The target is a bacterial HPt domain-containing protein.

Target sequence: MQIDRARALQELGISEKLFNELLEIFIEQTESALKIFEETVYNKDYEEIRKNAHFIKGSAGNLRIDGIQGMAKEIERGAIEQQDIIVIKNNIGKLRVFFEEVKKEVSDG

Starting nanobody, numbered sequentially along the chain: QVQLQESGGGLVQAGGSLRLSCAASGNDFSSMIMGWYRQAPGKEREFVAAIFYGGTARYADSVKGRFTISRDNAKNTVYLQMNSLKPEDTAVYYCASLGGEYWGQGTQVTVSS

Predicted starting complex, target first:
């Protein structure tokens, strides 16, 4: 379970309706960010990988989606350290798995 | 970390407009969902508006159509344009990261009838 709604609503201090609206925006933007990873990994563009991961990390943290935040933090760190691109690609794959879980939890809720 | 300072509050007649500004400092501002909250005397703090880094915004129903949140990422600044102000909008307005991890000290908005 990627989203603890009770915790998120309490910590964010917003209605469930508004939280769902913010989740939909997050999903749209994270989908776009995951597509950006395809090009930037292919080109080994570590700075763009870093920026893209940083963006996902921040928004996931605000919404209390800890799994996404943590994986984005690892991808960001890997880009800063210029890890082997295969390691970064594998971590992006794990991020996508977590993201698919988030999308399912939003559609099922 | 992130430090936030609001400005632009004041006294205005009903129907008038004000623009609030929030200056942010710190490395993480560019990745954060930023927002405005408000608290009227004797009431709980309530959400007003939030804006994602890319500019997509959402609003509380009570201000939708009257308030516009925006951000200038080059200046690390968030704005709240408040139009068609009502006495009910009287409150201390706080700039914050979504969820309240970082808060400004607040700026008073008073709307006279």
């Amino acid at each position: 379970m990627q989203i603890d709604r009770a915790r998120a609503l309490q910590e964010l201090g917003i209605s469930e309706k508004l939280f769902n609206e913010l989740l939909e925006i997050f999903i749209e933007q994270t989908e776009s960010a995951l597509k950006i990873f395809e090009e930037t990994v292919y080109n080994k563009d570590y700075e763009e990988i870093r920026k893209n991961a940083h963006f996902i990390k921040g928004s996931a943290g605000n919404l209390r989606i800890d799994g996404i935040q943590g994986m984005a933090k690892e991808i960001e760190r890997g880009a800063i350290e210029q890890q082997d691109i295969i390691v970064i690609k594998n971590n992006i794959g794990k991020l996508r798995v977590f993201f698919e879980e988030v999308k399912k939890e939003v559609s099922d809720g | 970390q992130v430090q936030l300072q609001e400005s632009g509050g004041g006294l205005v007649q009903a129907g008038g407009s004000l623009r609030l500004s929030c200056a942010a400092s710190g490395n993480d501002f560019s990745s954060m969902i930023m927002g405005w909250y408000r608290q009227a005397p004797g009431k709980e703090r309530e959400f007003v508006a939030a804006i994602f880094y890319g500019g997509t915004a959402r609003y509380a129903d009570s201000v939708k159509g009257r308030f516009t949140i925006s951000r200038d990422n080059a200046k690390n600044t968030v704005y709240l344009q408040m139009n068609s102000l009502k006495p009910e909008d009287t409150a201390v307005y706080y700039c914050a990261s979504l969820g309240g991890e970082y808060w400004g000290q607040g700026t008073q908005v008073t709307v006279s009838s």

Every structure and binding outcome described here is computed, and none has been measured.

## Trial 1: Ile33Met

Ile33, in the binder's CDR1, rests against Ser59, Asn62 and Leu63 of the target, and its backbone hydrogen bonds to Asn62. The Ile33Met variant is predicted to lose much of its affinity, so the starting design stays. The variant has no reliable placement on the target, which leaves no new contacts to read. Possibly the longer, more flexible methionine fits this spot less neatly than a compact, beta-branched isoleucine.

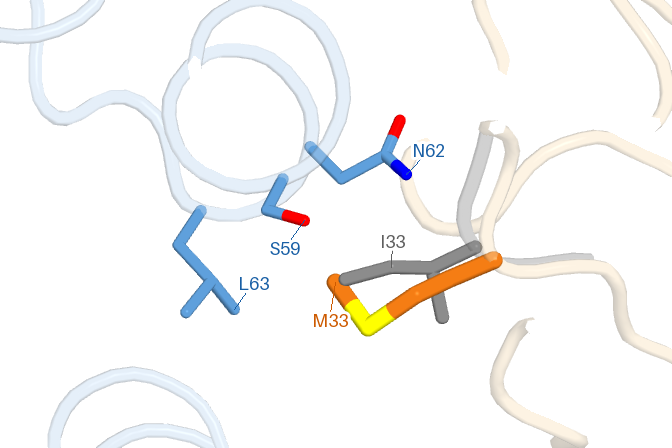
Ile33Met beside target Ser59, Asn62 and Leu63, with the old side chain in gray, the new one in orange and target residues in blue. Here and below, any dashes link polar atoms that lie close in one sampled model; only those that persist from model to model count as bonds in the text.

## Trial 2: Tyr53Leu

Tyr53, in CDR2, lies against the target's Phe55. Introduced into the starting design, Tyr53Leu produces a large loss in predicted binding and is dropped. The leucine still meets Phe55 and also reaches target Ser59, but the hydrogen bond from binder Tyr37 to the backbone of target Leu12 disappears. A short, branched side chain may cover the Phe55 ring less well than a longer one with a flat face.

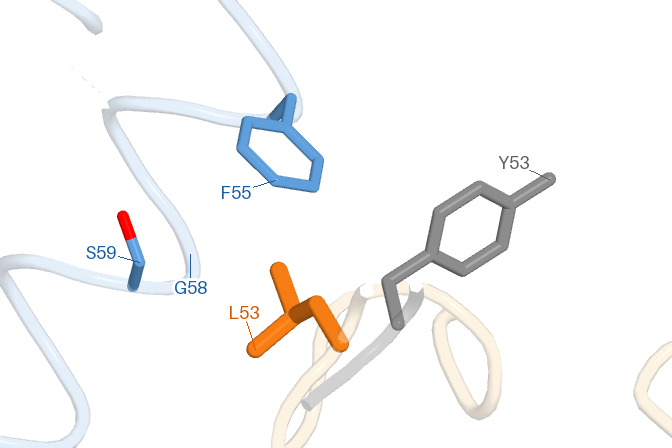
Tyr53Leu with target Phe55, Gly58 and Ser59.

## Trial 3: Tyr53Phe/Arg58Met

Both replacements fall in CDR2. Tyr53 touches target Phe55, while Arg58 forms a salt bridge with target Glu21 and lies along Leu22 and Ile25. Modelled binding by the variant trails that of the starting design, and neither replacement is kept. Phe53 holds the Phe55 contact, and Met58 sits against target Leu18, Glu21, Leu22 and Ile25. Methionine cannot pair with the glutamate's charge, a likely cost, although the two changes are not separated here.

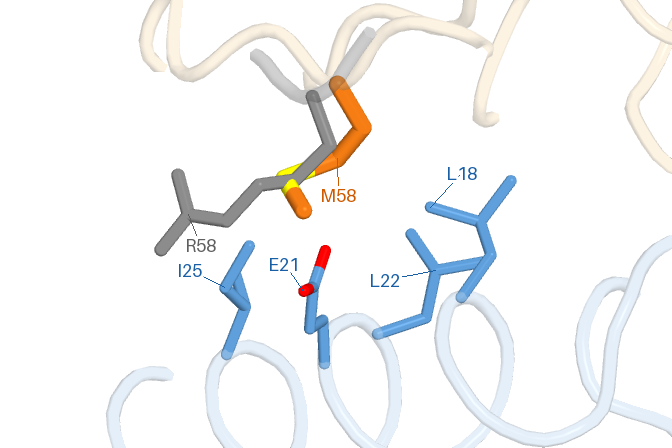
Arg58Met with target Leu18, Glu21, Leu22 and Ile25.

## Trial 4: Ser30Phe/Tyr53Phe

Ser30, in CDR1, only grazes target His54, and Tyr53 leans on target Phe55. The Ser30Phe/Tyr53Phe variant is expected to keep about the same affinity, and the starting design is retained. Phe30 finds no lasting partner, while Phe53 stays on Phe55. Unless the two effects cancel, the tyrosine hydroxyl is dispensable, which points toward Arg58Met as the trouble in the previous trial.

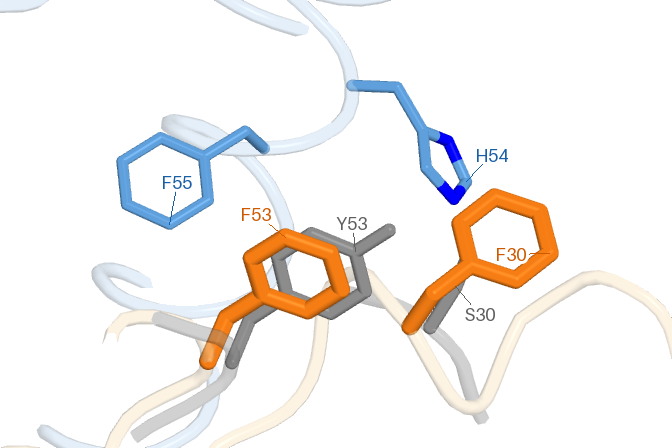
Ser30Phe/Tyr53Phe with target His54 and Phe55.

## Trial 5: Gly99Phe

Gly99, in CDR3, hydrogen bonds through its backbone to target Arg64. Putting Gly99Phe into the starting design causes a steep fall in computed binding, and it is discarded. No dependable model of the complex emerges. Glycine allows close approach and unusual backbone angles, and a phenyl ring could interfere with either.

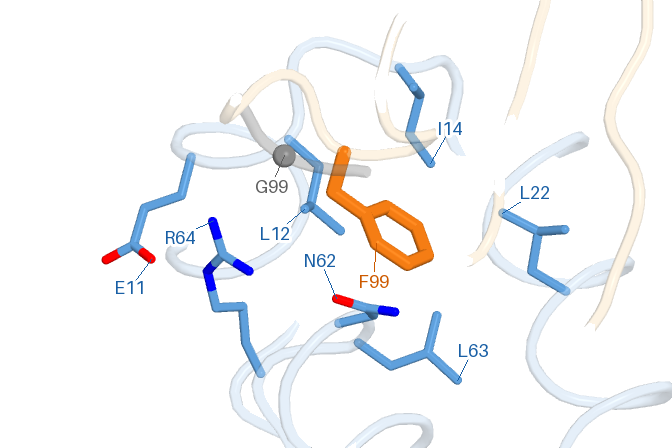
Gly99Phe with target residues including Leu12, Asn62, Leu63 and Arg64.

## Trial 6: Ser30Thr/Thr56Tyr

Ser30 brushes target His54, and Thr56, in CDR2, contacts target Ile25. Predicted binding by the Ser30Thr/Thr56Tyr variant falls short of the starting design's, so the pair is set aside. Thr30 remains at the fringe of His54. Tyr56 keeps Ile25, extends to target Gln29 and hydrogen bonds to target Glu28. These added contacts do not explain the decline, and either replacement could be responsible.

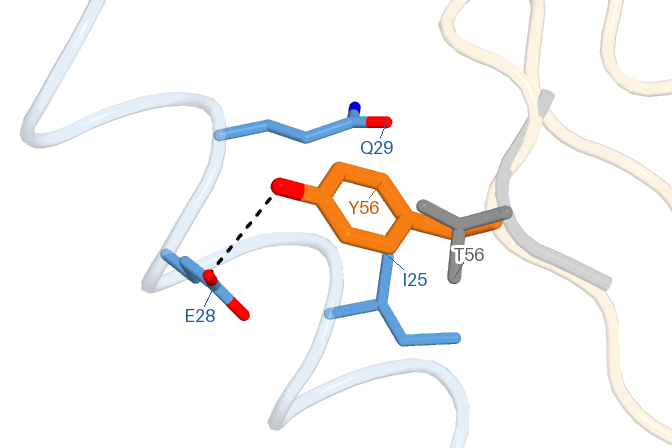
Thr56Tyr with target Ile25, Glu28 and Gln29.

## Trial 7: Tyr53Arg/Thr56Asn

In CDR2, Tyr53 sits on target Phe55 and Thr56 on target Ile25. The Tyr53Arg/Thr56Asn variant gains predicted affinity and becomes the best design so far. The partners are unchanged, with Arg53 on Phe55 and Asn56 on Ile25. Arginine is long and ends in a flat, positively charged group that can stack on an aromatic ring, so a cation–pi interaction is plausible. Still, the gain belongs to the pair, since neither replacement is tested alone.

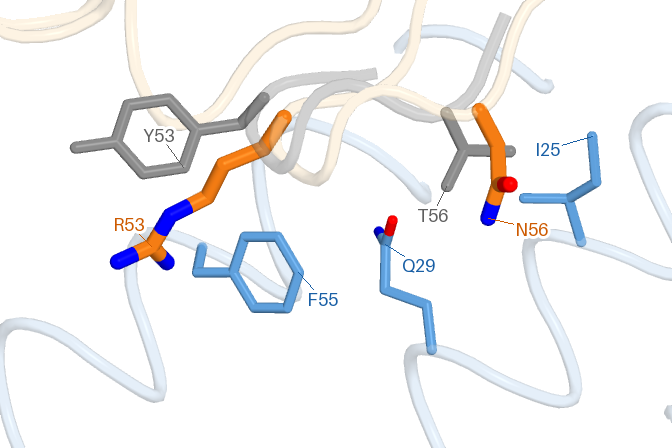
Tyr53Arg/Thr56Asn with target Ile25, Gln29 and Phe55.

## Trial 8: Gly99Arg

This replacement puts a long, charged side chain on Gly99, whose backbone bonds to target Arg64. Introduced into the best design so far, Gly99Arg produces a large loss in modelled binding and is not kept. The binder's position becomes uncertain. Repulsion from Arg64 could contribute, but uncharged phenylalanine also fares badly here, so crowding or backbone strain is the simpler reading.

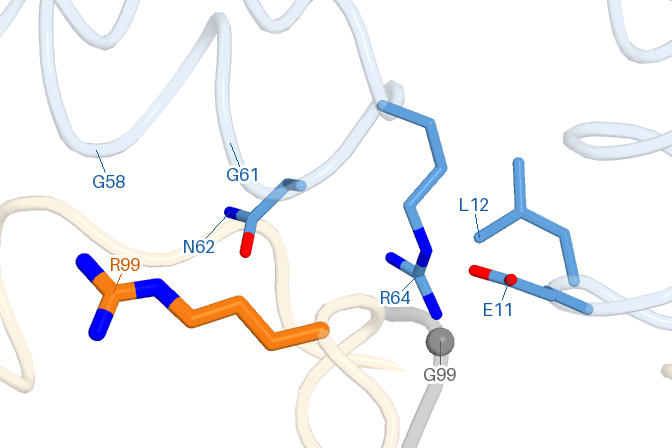
Gly99Arg with target residues including Glu11, Leu12, Asn62 and Arg64.

## Trial 9: Ile33Leu/Asn56Asp

Ile33 nestles against target Ser59, Asn62 and Leu63, with its backbone bonded to Asn62, and Asn56 touches target Ile25. Computed binding by the Ile33Leu/Asn56Asp variant lags far behind that of the best design so far, which stands. The complex is too uncertain to assign contacts. Leucine moves the branch point at position 33, perhaps spoiling a close fit, while aspartate brings negative charge toward a target helix carrying Glu21 and Glu28. Either could hurt.

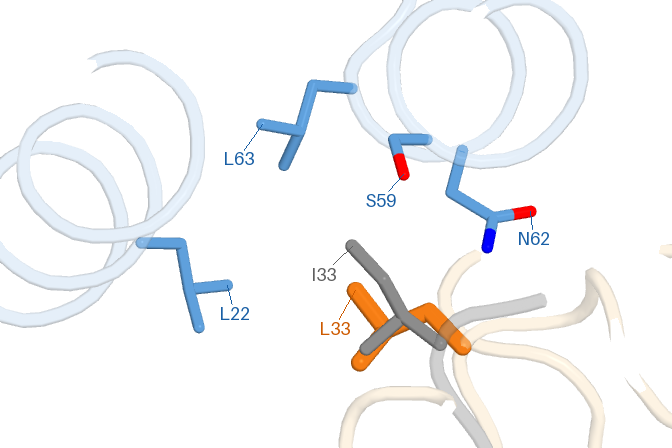
Ile33Leu with target Leu22, Ser59, Asn62 and Leu63.

## Trial 10: Phe52Tyr/Arg58Ile

Phe52, in CDR2, occupies a largely hydrophobic patch formed by target Leu22, Ile25, Phe26 and Gln29. Nearby, Arg58 runs across target Leu18, Leu22 and Ile25 and pairs with Glu21. The Phe52Tyr/Arg58Ile variant is predicted to lose a great deal of affinity and is rejected. It yields no trustworthy binding geometry. Burying a hydroxyl among nonpolar groups and giving up a salt bridge are both plausible penalties, but their shares are unknown.

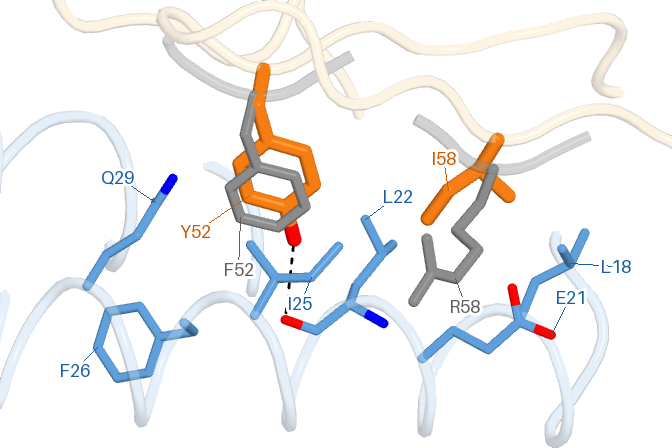
Phe52Tyr/Arg58Ile with target Leu18, Glu21, Leu22, Ile25, Phe26 and Gln29.

## Trial 11: Asp28Thr/Ile33Leu

Within CDR1, Asp28 hydrogen bonds to target His54, and Ile33 covers target Ser59, Asn62 and Leu63. Added to the best design so far, Asp28Thr/Ile33Leu sharply reduces expected binding, and neither replacement goes forward. Again the binder cannot be placed reliably. Leucine is never tested alone, but with Ile33Met and both Ile33Leu pairs faring so poorly, the site appears to prefer isoleucine's particular shape.

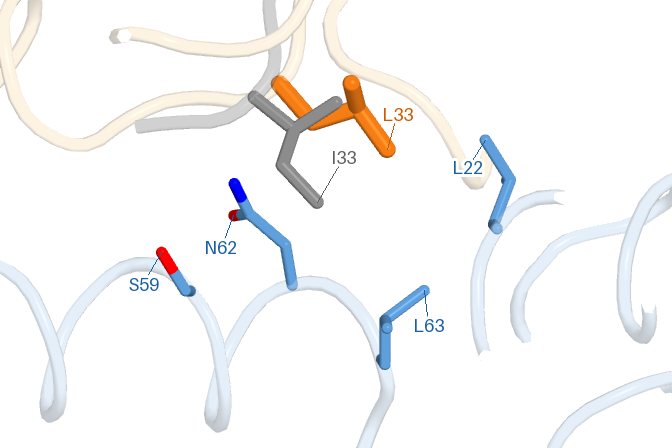
Ile33Leu beside target Leu22, Ser59, Asn62 and Leu63.

## Trial 12: Asp28Glu/Ser31Gly

Asp28 hydrogen bonds to target His54. Ser31, also in CDR1, touches that histidine and shares a backbone-to-backbone hydrogen bond with target Ser59. Predicted binding by the Asp28Glu/Ser31Gly variant surpasses that of the best design so far, and both replacements are carried forward.

Glu28 only skims His54, and Gly31 gives up the histidine contact while keeping the bond to Ser59. Elsewhere, binder Ser30 picks up a hydrogen bond to His54, and Phe52 loses touch with target Gln29. Glycine may let the loop settle more comfortably against the helix, though the contacts give no clear explanation and Glu28 may contribute.

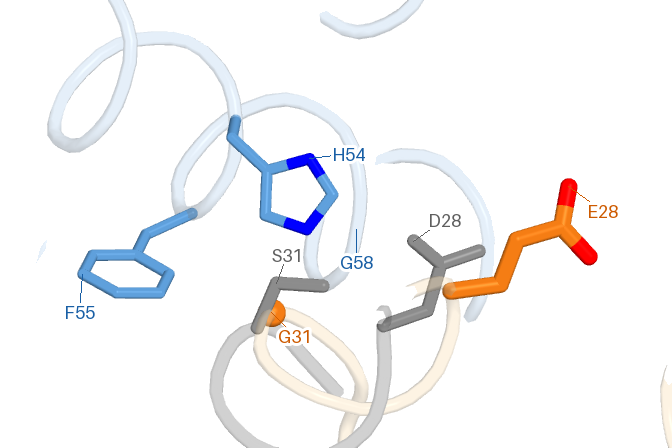
Asp28Glu/Ser31Gly with target His54, Phe55 and Gly58.

## Trial 13: Gly99Tyr

Gly99 still makes its backbone hydrogen bond to target Arg64. The Gly99Tyr variant suffers a large drop in computed affinity and is left behind. It has no well-defined position on the target. As with phenylalanine and arginine, the likely difficulty is fitting a side chain where the loop relies on having none.

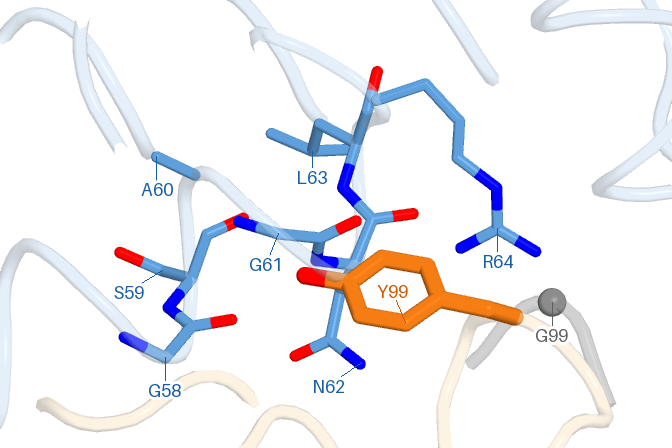
The Gly99Tyr variant laid onto the earlier design's pose, with target residues Gly58 through Arg64.

## Trial 14: Gly54Leu

Gly54, next to Arg53 in CDR2, has no persistent contact with the target. Introduced into the best design so far, Gly54Leu produces a gain in predicted binding and is adopted. Leu54 now joins Arg53 against target Phe55. This replacement is made alone, so the credit is its own, and the probable reason is that leucine buries more of the hydrophobic ring.

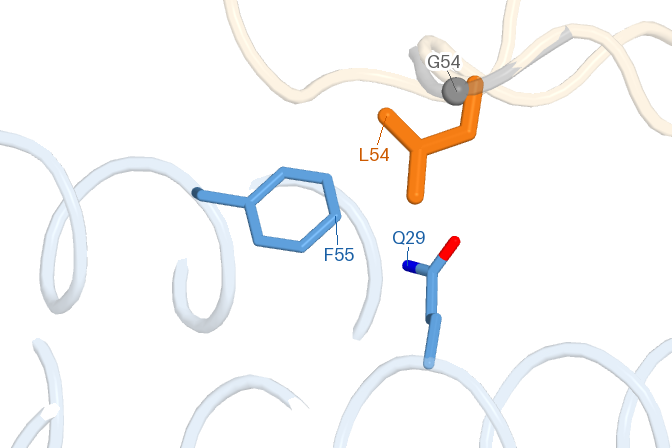
Gly54Leu with target Gln29 and Phe55.

## Trial 15: Asn56Gly/Gly99Val

Asn56 rests on target Ile25, and the Gly99 backbone bonds to target Arg64. Modelled binding by the Asn56Gly/Gly99Val variant falls far below that of the best design so far, and the pair is dropped.

The binder shifts on the target. Gly56 scarcely reaches Ile25 and Gln29, and Val99 contacts target Leu12 in place of the Arg64 bond. Hydrogen bonds from binder Tyr37 to the Leu12 backbone and from the binder's Leu98 backbone to target Asn62 also vanish. Valine may be pushing CDR3 out of position, though the thinner packing at 56 could add to the loss.

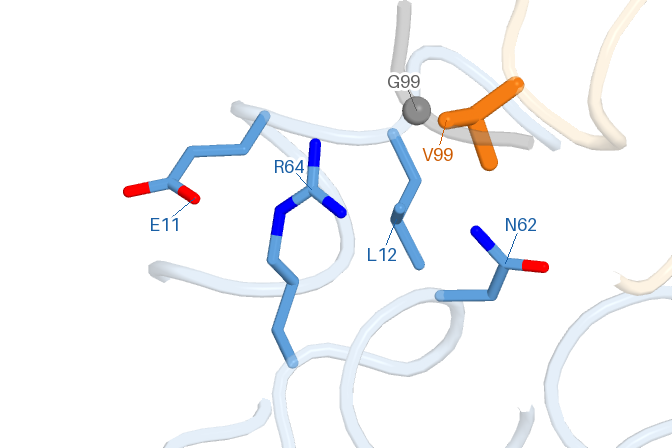
Gly99Val with target Glu11, Leu12, Asn62 and Arg64.

## Trial 16: Gly31Asp

Gly31 meets the target through its backbone hydrogen bond with Ser59. The Gly31Asp variant is expected to lose much of its affinity, so glycine stays. Asp31 presses against target His54 and Phe55, and binder Glu28 makes fuller contact with His54, but the Ser59 bond is gone. Serine and glycine both support that bond, which suggests that a larger, charged side chain holds the loop away from the helix.

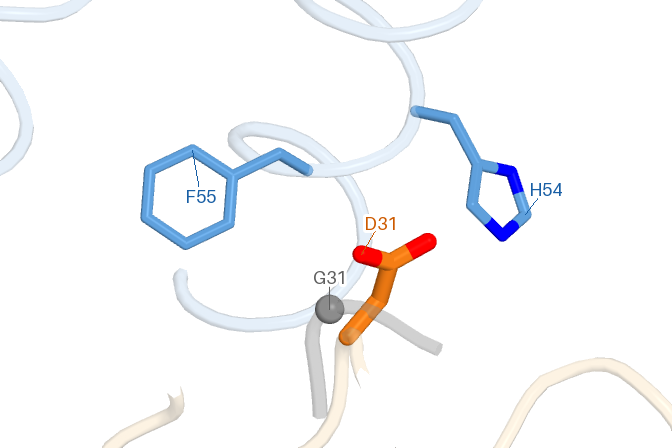
Gly31Asp with target His54 and Phe55.

## Trial 17: Arg58Asn/Gly99Ala

Arg58 spans target Leu18, Leu22 and Ile25 and makes the Glu21 salt bridge, while Gly99 bonds to target Arg64. In the best design so far, Arg58Asn/Gly99Ala brings a large loss in computed binding and is not retained. No convincing arrangement of the complex results. Asparagine lacks arginine's reach and charge, and even a methyl group may be too much at 99, but this pair cannot distinguish those explanations.

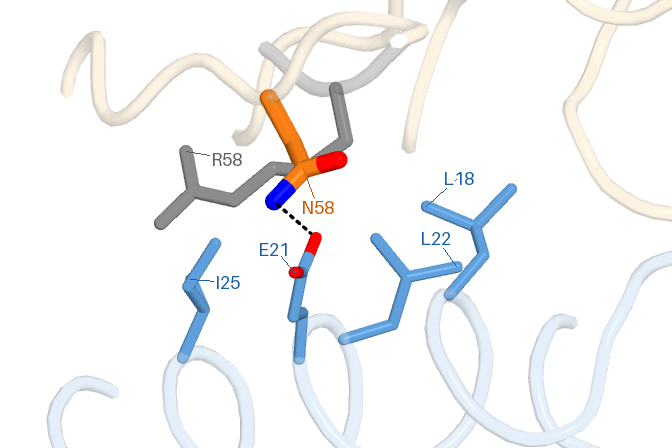
Arg58Asn with target Leu18, Glu21, Leu22 and Ile25.

## Trial 18: Ser30Val

In the best design so far, Ser30 makes only glancing contact with target His54. Predicted binding by the Ser30Val variant trails that design's, and serine is kept. Val30 has no stable contact with the target. So small a change in contacts hardly explains the loss, especially as phenylalanine seems tolerated here in an earlier pair. A beta-branched residue might disturb the loop, which would also fit the decline with Ser30Thr/Thr56Tyr.

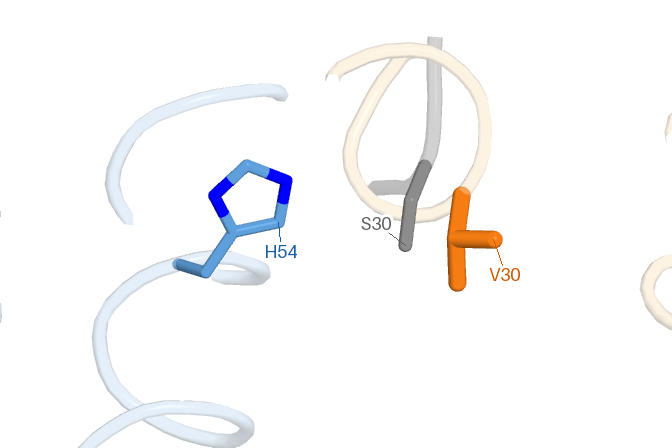
Ser30Val with target His54.

## The resulting design

The best design overall is the one from trial 14, carrying Asp28Glu/Ser31Gly/Tyr53Arg/Gly54Leu/Thr56Asn. It is predicted to bind far better than the starting nanobody, and its interface is modelled with confidence.

Final sequence: QVQLQESGGGLVQAGGSLRLSCAASGNEFSGMIMGWYRQAPGKEREFVAAIFRLGNARYADSVKGRFTISRDNAKNTVYLQMNSLKPEDTAVYYCASLGGEYWGQGTQVTVSS

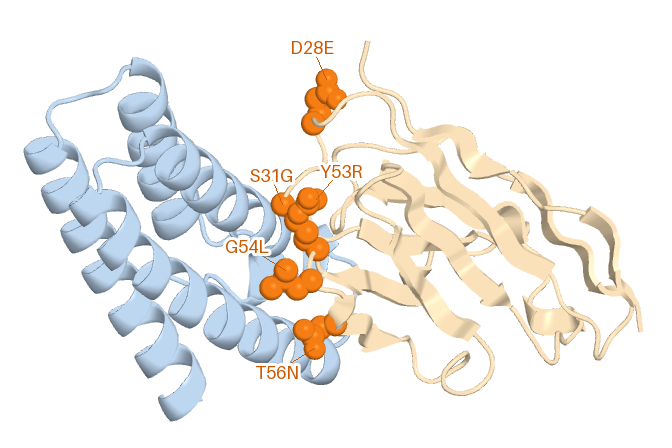
The whole final complex, with the target in pale blue, the binder in pale orange and side chains that differ from the start as orange spheres.

## What this target wants from a binder

Along the target's stretch from Ser59 to Arg64, the predictions favor close backbone contact, with hydrogen bonds from binder Gly31 to Ser59, Ile33 and Leu98 to Asn62, and Gly99 to Arg64. That means a very small residue at 31, isoleucine at 33 and glycine at 99. Binder Met32 adds packing against target Gly58 and Asn62.

On the target helix bearing Leu22 and Ile25, they favor keeping a nonpolar ring at binder position 52 and arginine at 58, whose long chain covers hydrophobic surface while its charge meets Glu21. The evidence for both comes from paired replacements. Framework residues Tyr37 and Phe47, never varied, extend the interface to target Leu12, Ile14 and Leu18.

Around target Phe55, they favor a long or flat side chain at 53 and a hydrophobic neighbor at 54, where leucine gives the only gain traceable to a single replacement. Arg53 is supported together with Asn56, as Gly31 is with Glu28.

The predictions argue against adding a side chain at 99, reshaping Ile33, removing the charge at 58, or placing aspartate at 31, leucine at 53 or valine at 30. Extra contacts alone are a poor guide, particularly when hydrogen bonds involving the backbone are lost in exchange.